A helical minibinder against a bacterial Aha1-like protein

A phenylalanine on a loop of the target lay at the centre of the binding site, with a hydrophobic patch to one side and charged residues around the rim. The target was a bacterial Activator of Hsp90 ATPase homologue 1/2-like C-terminal domain-containing protein, and the binder was 69 residues long. All structures and outcomes were computed, and none was checked by experiment.

Target sequence: MTNHLHDLVLSRTMAASSAALWRCWTEPQLLERWFCPKPWFVTDARIDLTPGGEFACTMNGPGGEKFPSLGVVLAAEPGKRLVTTDAFKPGWIPSDRAFLTTEITLEDQGDGTTLYTATARHWSDEAKQEHEAMGFHEGWGAAGVQLEALAQTL

Starting binder: GAEERKERKERKAFFNFLALFVKYLIRYLQGELRRAMGKDKKAVKKYKSIIKELKALKQHFMDLAAAEN

Computed backbone of the complex, before any changes:
Amino acid sequence: MTNHLHDLVLSRTMAASSAALWRCWTEPQLLERWFCPKPWFVTDARIDLTPGGEFACTMNGPGGEKFPSLGVVLAAEPGKRLVTTDAFKPGWIPSDRAFLTTEITLEDQGDGTTLYTATARHWSDEAKQEHEAMGFHEGWGAAGVQLEALAQTL
Amino acid sequence: GAEERKERKERKAFFNFLALFVKYLIRYLQGELRRAMGKDKKAVKKYKSIIKELKALKQHFMDLAAAEN
């Protein structure tokens, strides 16, 4: 294990294939179906899996809230690993919204299940501690349940 | 019931996440504002306006989280 001073990690064995989980993360129309808890929803998902490619969407709330989630892809290994960051915008332009880098790994277990690991990497230990105290495990866990359910339909 | 309480906790965590994201964006922009002071009056005015709007947005998410209690 490498030294990851500012990381929060969620790891779960999901009853879905790595291929299905990959599709849920990388196909815009699928991302829109799971990425926010109801009654919030995602529109305008844009995903370009090349380094520096867009990984972005709009989160919408029932009160008319619109919250952009903007970022770029750092790495995309089909069916295995996705890394995104909000530190940059497309064109490698530094972002004014830098908060975290996300790493998703999908490890096929050989029995139709996948070991899903989601890592939230923060810029400081303060940010990590605040995120955990405010419900990282609950929020990212709930997103994982929605993801697994969607993947099972594919 | 138990299902409703679970859903409320999950929504609260989501709103807390959004509020935290906005908090750190504000802190970043406050640093940029400090660097612009005395050098670029238009940038200073723009940063101050954006920060004010973000503080209101952060408060909105905090209110949404509190409503799930």

The binder's first helix supplied most of the interface, assisted by its second. Each edit was made on the best design so far, called the working design, and judged against it.

1. The L64R variant was predicted to bind far worse. Leu64, on the binder's second helix, had only grazed the target's Trp40 and Glu65, yet with arginine the binder could not be placed reliably. Such slight contacts did not explain so large a loss.

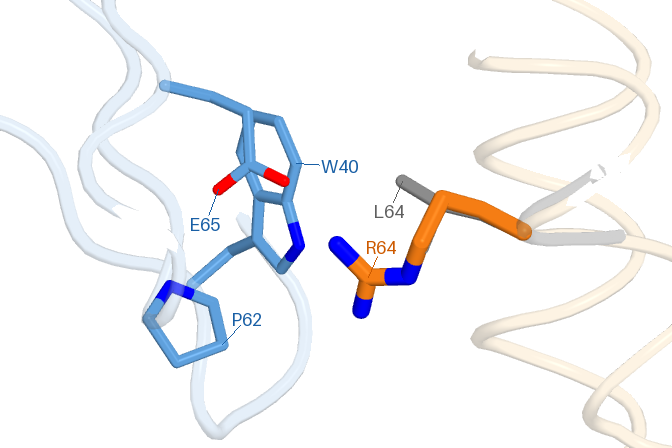
L64R laid onto the earlier pose, with the old side chain gray, the new one orange and target residues Trp40, Pro62 and Glu65 blue. Each close-up shows one of several predicted models, with close polar atoms joined by dashes; the discussion ignores those that don't recur across predictions.

2. With L20V installed, the binder was modelled as greatly inferior. Leu20, on the first helix, had nestled among the target's Phe99, Glu130, His131 and Met134, and the variant had no dependable binding mode. The shorter, β-branched valine probably could not fill that space.

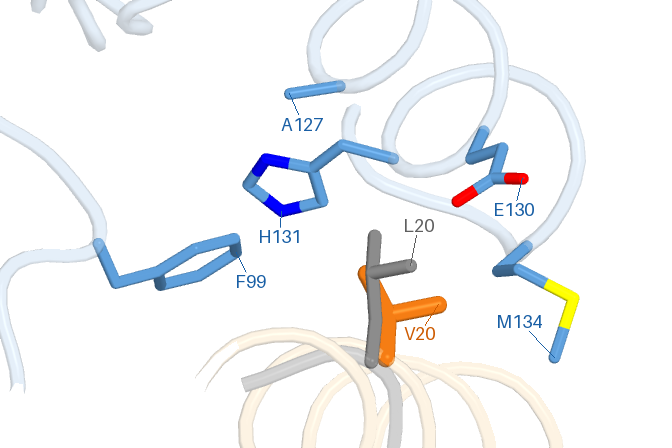
L20V with target residues Phe99, Ala127, Glu130, His131 and Met134.

3. When the binder took on L25K, its predicted engagement was greatly enhanced. Leu25, on the first helix, had rested against the target's Asp96 and Arg97, whereas lysine formed a salt bridge with Asp96. This charged loop was plausibly a poor setting for leucine. Although binder Tyr24 lost its packing against the target's Glu130, K25K was carried forward.

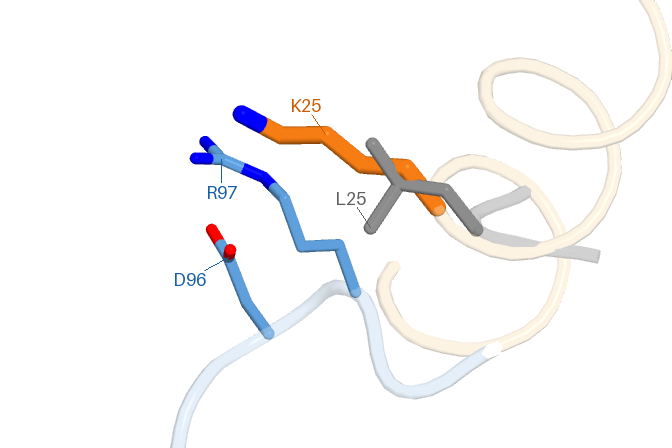
L25K beside target residues Asp96 and Arg97.

4. The Y24I mutant was expected to bind far less avidly than the working design. Tyr24, on the first helix, had lain against the target's Phe99 and Ala127 and hydrogen-bonded to Glu130. Isoleucine has neither ring nor hydroxyl, which may be why no convincing complex emerged.

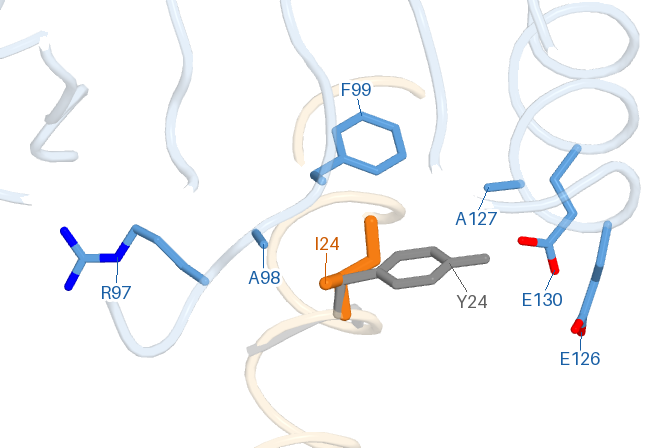
Y24I laid onto the earlier pose, near target residues Phe99, Ala127 and Glu130.

5. For Y24M, computed binding was much lower. The binder's placement was again uncertain. Since flexible, helix-friendly methionine also failed to replace tyrosine, hydrophobicity alone seemed insufficient, although neither edit separated the value of the ring from that of the hydrogen bond.

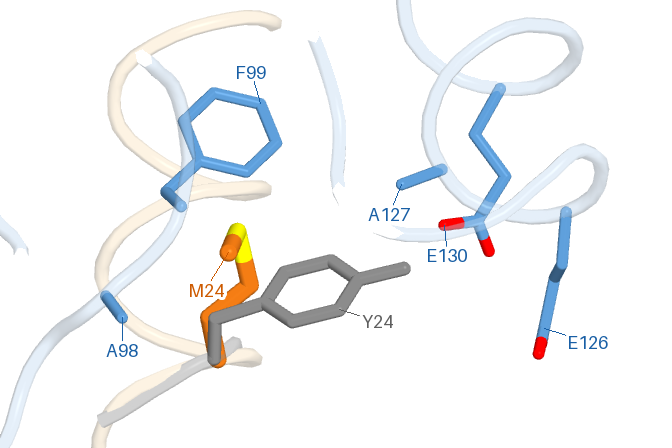
Y24M laid onto the earlier pose, near target residues Phe99, Ala127 and Glu130.

6. In the predictions, L18V appeared to compromise binding severely. Leu18, on the first helix, had spanned the target's Trp40 and Phe67. Valine reached only Phe67, and binder Phe61 lost its own contact with that ring. Leucine's extra length was probably needed to engage both aromatics.

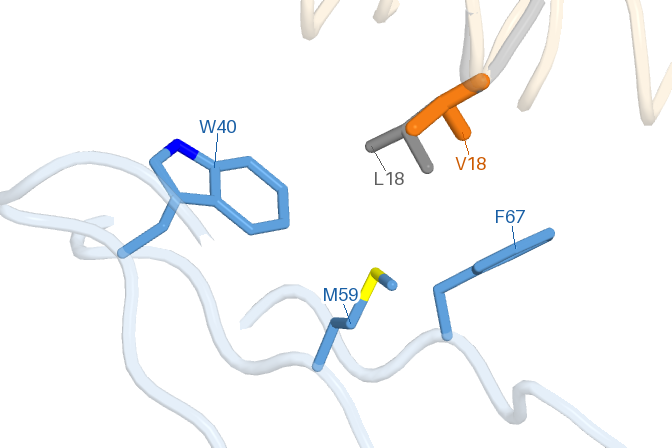
L18V with target residues Trp40, Met59 and Phe67.

7. The N16Y variant was predicted to bind far worse. Asn16, on the first helix, had touched the target's Met134 and hydrogen-bonded to its backbone. Tyrosine spread across Met134, Gly135 and Glu138 but lacked that bond, while binder Ala13, Phe21 and Val22 parted from the target's Glu138, Phe99 and Phe67, respectively. Broader local contact apparently did not repay these losses.

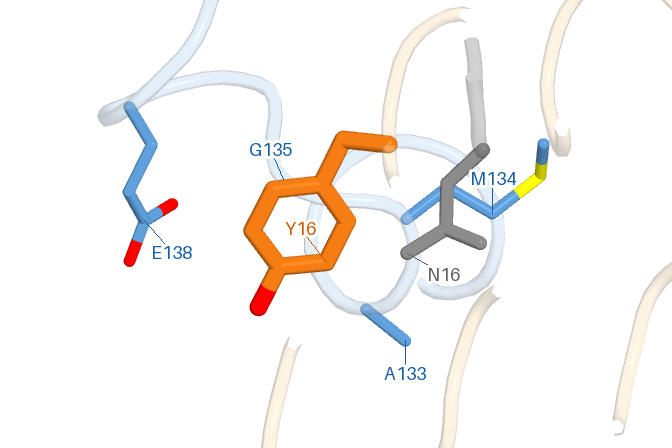
N16Y with target residues Ala133, Met134, Gly135 and Glu138.

8. With A13E installed, the binder was computed to be much poorer. Ala13, on the first helix, had sat close against the target's Gly135 and Glu138, and the variant found no well-defined position. Glutamate probably crowded this tight approach and brought a like charge near Glu138.

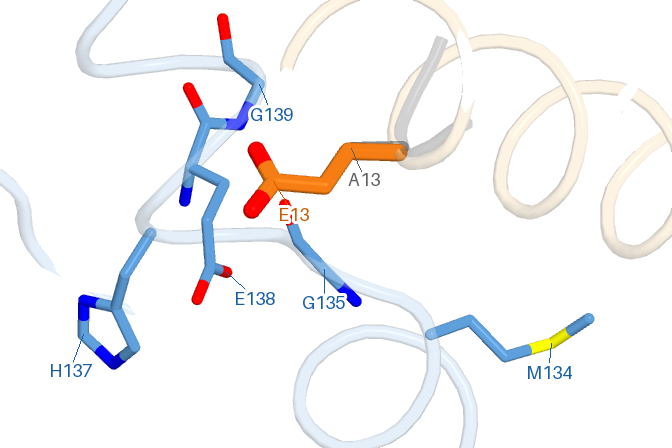
A13E laid onto the earlier pose, near target residues Gly135, Glu138 and Gly139.

9. When the binder took on L57Q, its modelled engagement was enhanced. Leu57, on the second helix, had just brushed the target's Phe67. Glutamine lightly touched both Lys66 and Phe67, and binder Lys25 gained contact with the target's Arg97. A polar amide may have suited this edge, though the contacts offered little explanation. L57Q joined K25K in the working design.

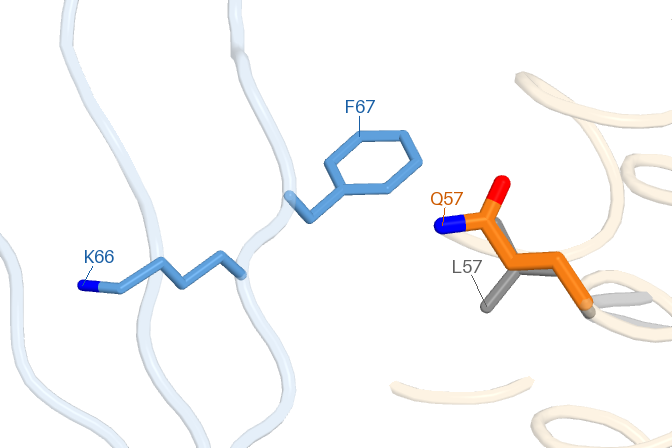
L57Q beside target residues Lys66 and Phe67.

10. The L20R mutant was expected to bind far less avidly. No trustworthy arrangement of the two proteins was obtained. Arginine would have put a long, charged group where leucine had fitted against the target's Phe99, His131 and Met134, and nearby Glu130 apparently could not compensate.

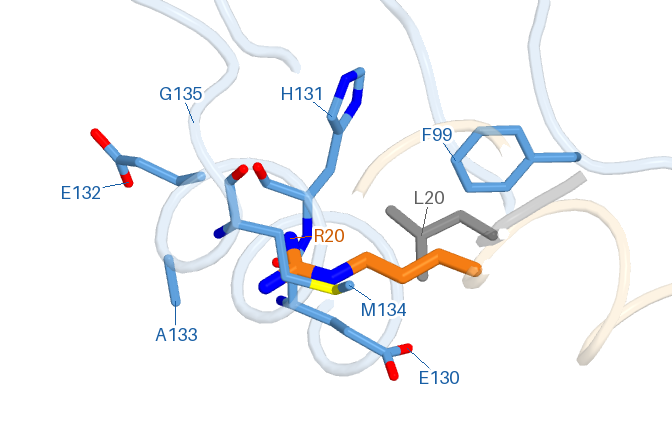
L20R laid onto the earlier pose, near target residues Phe99, Glu130, His131 and Met134.

11. For N16F, predicted binding was much lower. The model left the binder's position unresolved. Phenylalanine's side chain cannot reproduce asparagine's hydrogen bond to the backbone of the target's Met134, and, as with tyrosine, its bulk may have added to the cost.

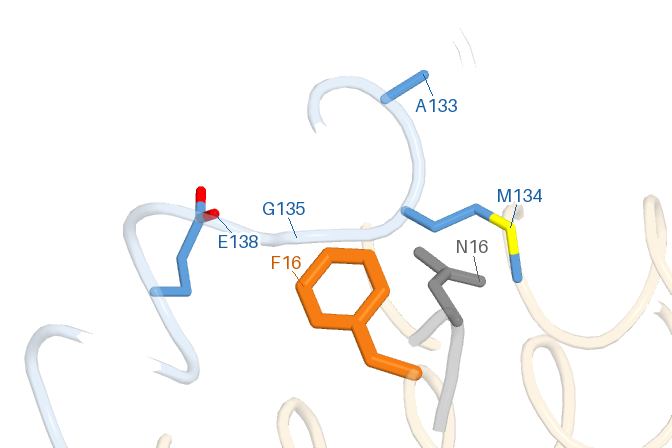
N16F with target residues Ala133, Met134, Gly135 and Glu138.

12. By computation, N16K appeared to compromise binding. Lysine still touched the target's Met134 but lost the backbone hydrogen bond, and binder Ala13 and Phe17 lost contact with the target's Glu138 and Phe99, respectively. A flexible chain seemed easier to accommodate than a ring, yet no substitute for the short amide.

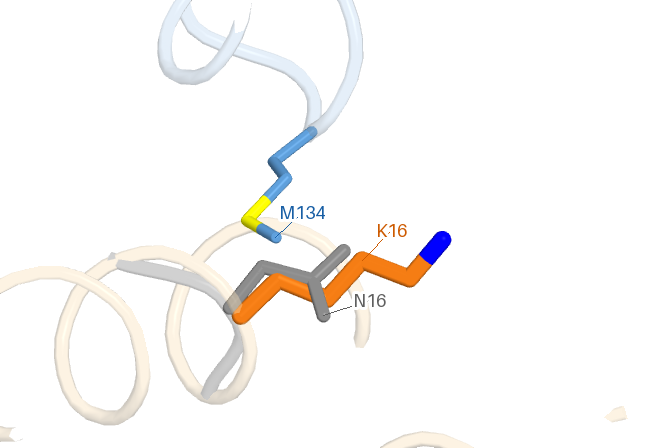
N16K beside target residue Met134.

13. The F21K variant was predicted to bind better. Phe21, on the first helix, had contacted the target's Phe67, Arg97 and Phe99. Lysine stayed against both rings and added a salt bridge to the target's Asp86, so its hydrocarbon stem plausibly stood in for phenylalanine while its tip found a partner. Binder Phe17 gave up contact with the target's Leu100 and Trp140, but the edit was kept.

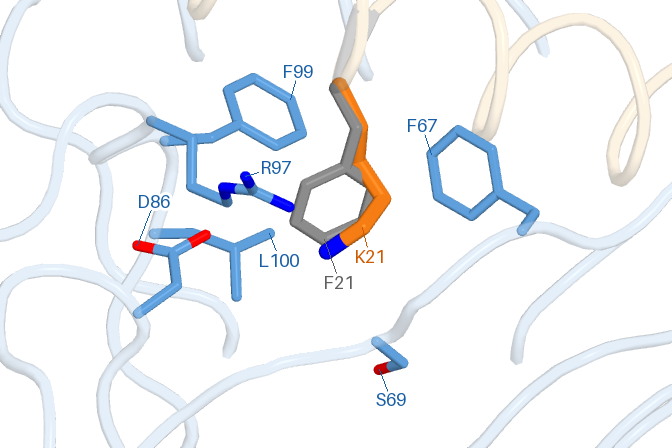
F21K with target residues Phe67, Asp86, Arg97 and Phe99.

14. With L20F installed, the binder was modelled as greatly inferior. Phenylalanine retained leucine's partners and added the target's Ala127. Binder Phe17 regained the target's Leu100, while binder Lys23 lost its packing against Glu130. These changes hardly accounted for the drop, but together with valine and arginine the result suggested a recess matched to leucine's shape.

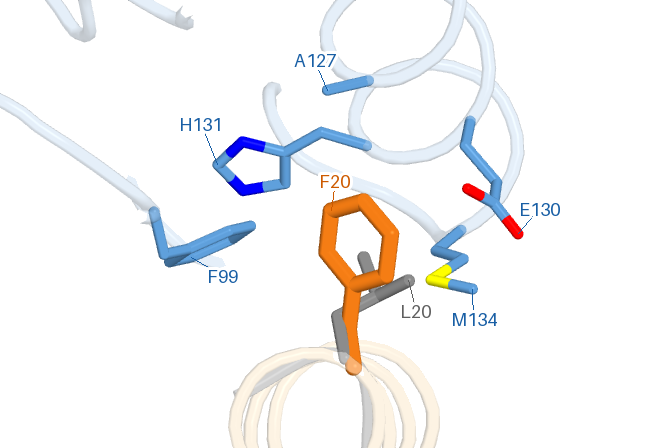
L20F with target residues Phe99, Ala127, Glu130, His131 and Met134.

15. When the binder took on F14L, its predicted engagement was impaired. Phe14, on the first helix, had covered the target's Cys36, Pro37, Trp40 and Met59, whereas leucine reached only Pro37 and Trp40. Binder Lys23 and His60 also lost packing against the target's Glu130 and Glu65, respectively. The broad hydrophobic patch probably called for a full ring.

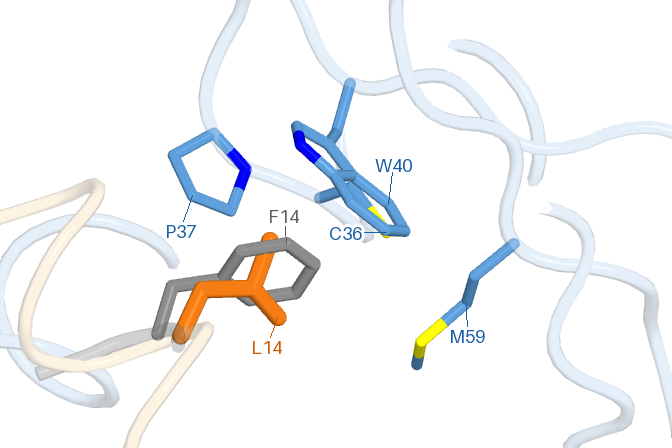
F14L with target residues Cys36, Pro37, Trp40 and Met59.

16. The K25P mutant was expected to bind about as well as the working design, which stayed unchanged. Lys25 had formed a salt bridge with the target's Asp96 but lay near the like charge of Arg97. Proline touched only Arg97, while binder Leu29 and Leu54 gained contacts with Asp96 and Arg97, respectively. New packing and relief of repulsion may have offset the lost bridge, and the earlier gain here may have owed something to removing leucine.

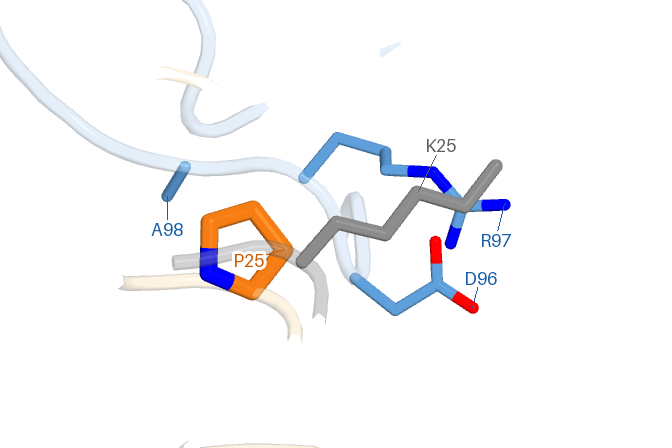
K25P beside target residues Asp96, Arg97 and Ala98.

The best design overall was design 13, which carried F21K, L25K and L57Q. It was predicted to bind far better than the start, and its interface was modelled with confidence.

Final binder: GAEERKERKERKAFFNFLALKVKYKIRYLQGELRRAMGKDKKAVKKYKSIIKELKAQKQHFMDLAAAEN

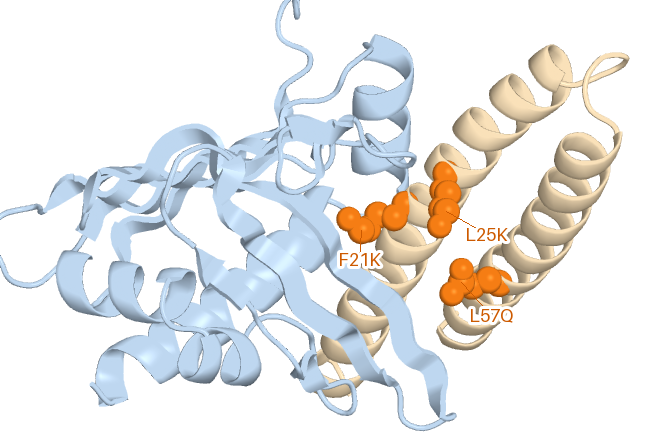
The final complex, with the target pale blue, the binder pale orange and the side chains changed by F21K, L25K and L57Q as orange spheres.

The predictions favored a first helix with closely fitted hydrophobic side chains: Phe14 and Leu18 on the patch around the target's Trp40, and Leu20 and Tyr24 beside its Phe99. Near the target's Met134 and Gly135, they preferred a small alanine at binder position 13 and, at 16, an asparagine able to hydrogen-bond to the backbone.

They also favored lysine at binder position 21, where it could lie against aromatic rings and reach the target's Asp86. At binder position 25, facing the charged loop, lysine did better than leucine and proline served about as well as lysine. On the second helix, glutamine was preferred to leucine at 57, and leucine to arginine at 64. The changes to avoid, by these predictions, were smaller side chains at 14, 18, 20 or 24, aromatic rings at 16 or 20, glutamate at 13, and positive charge at 16 or 20.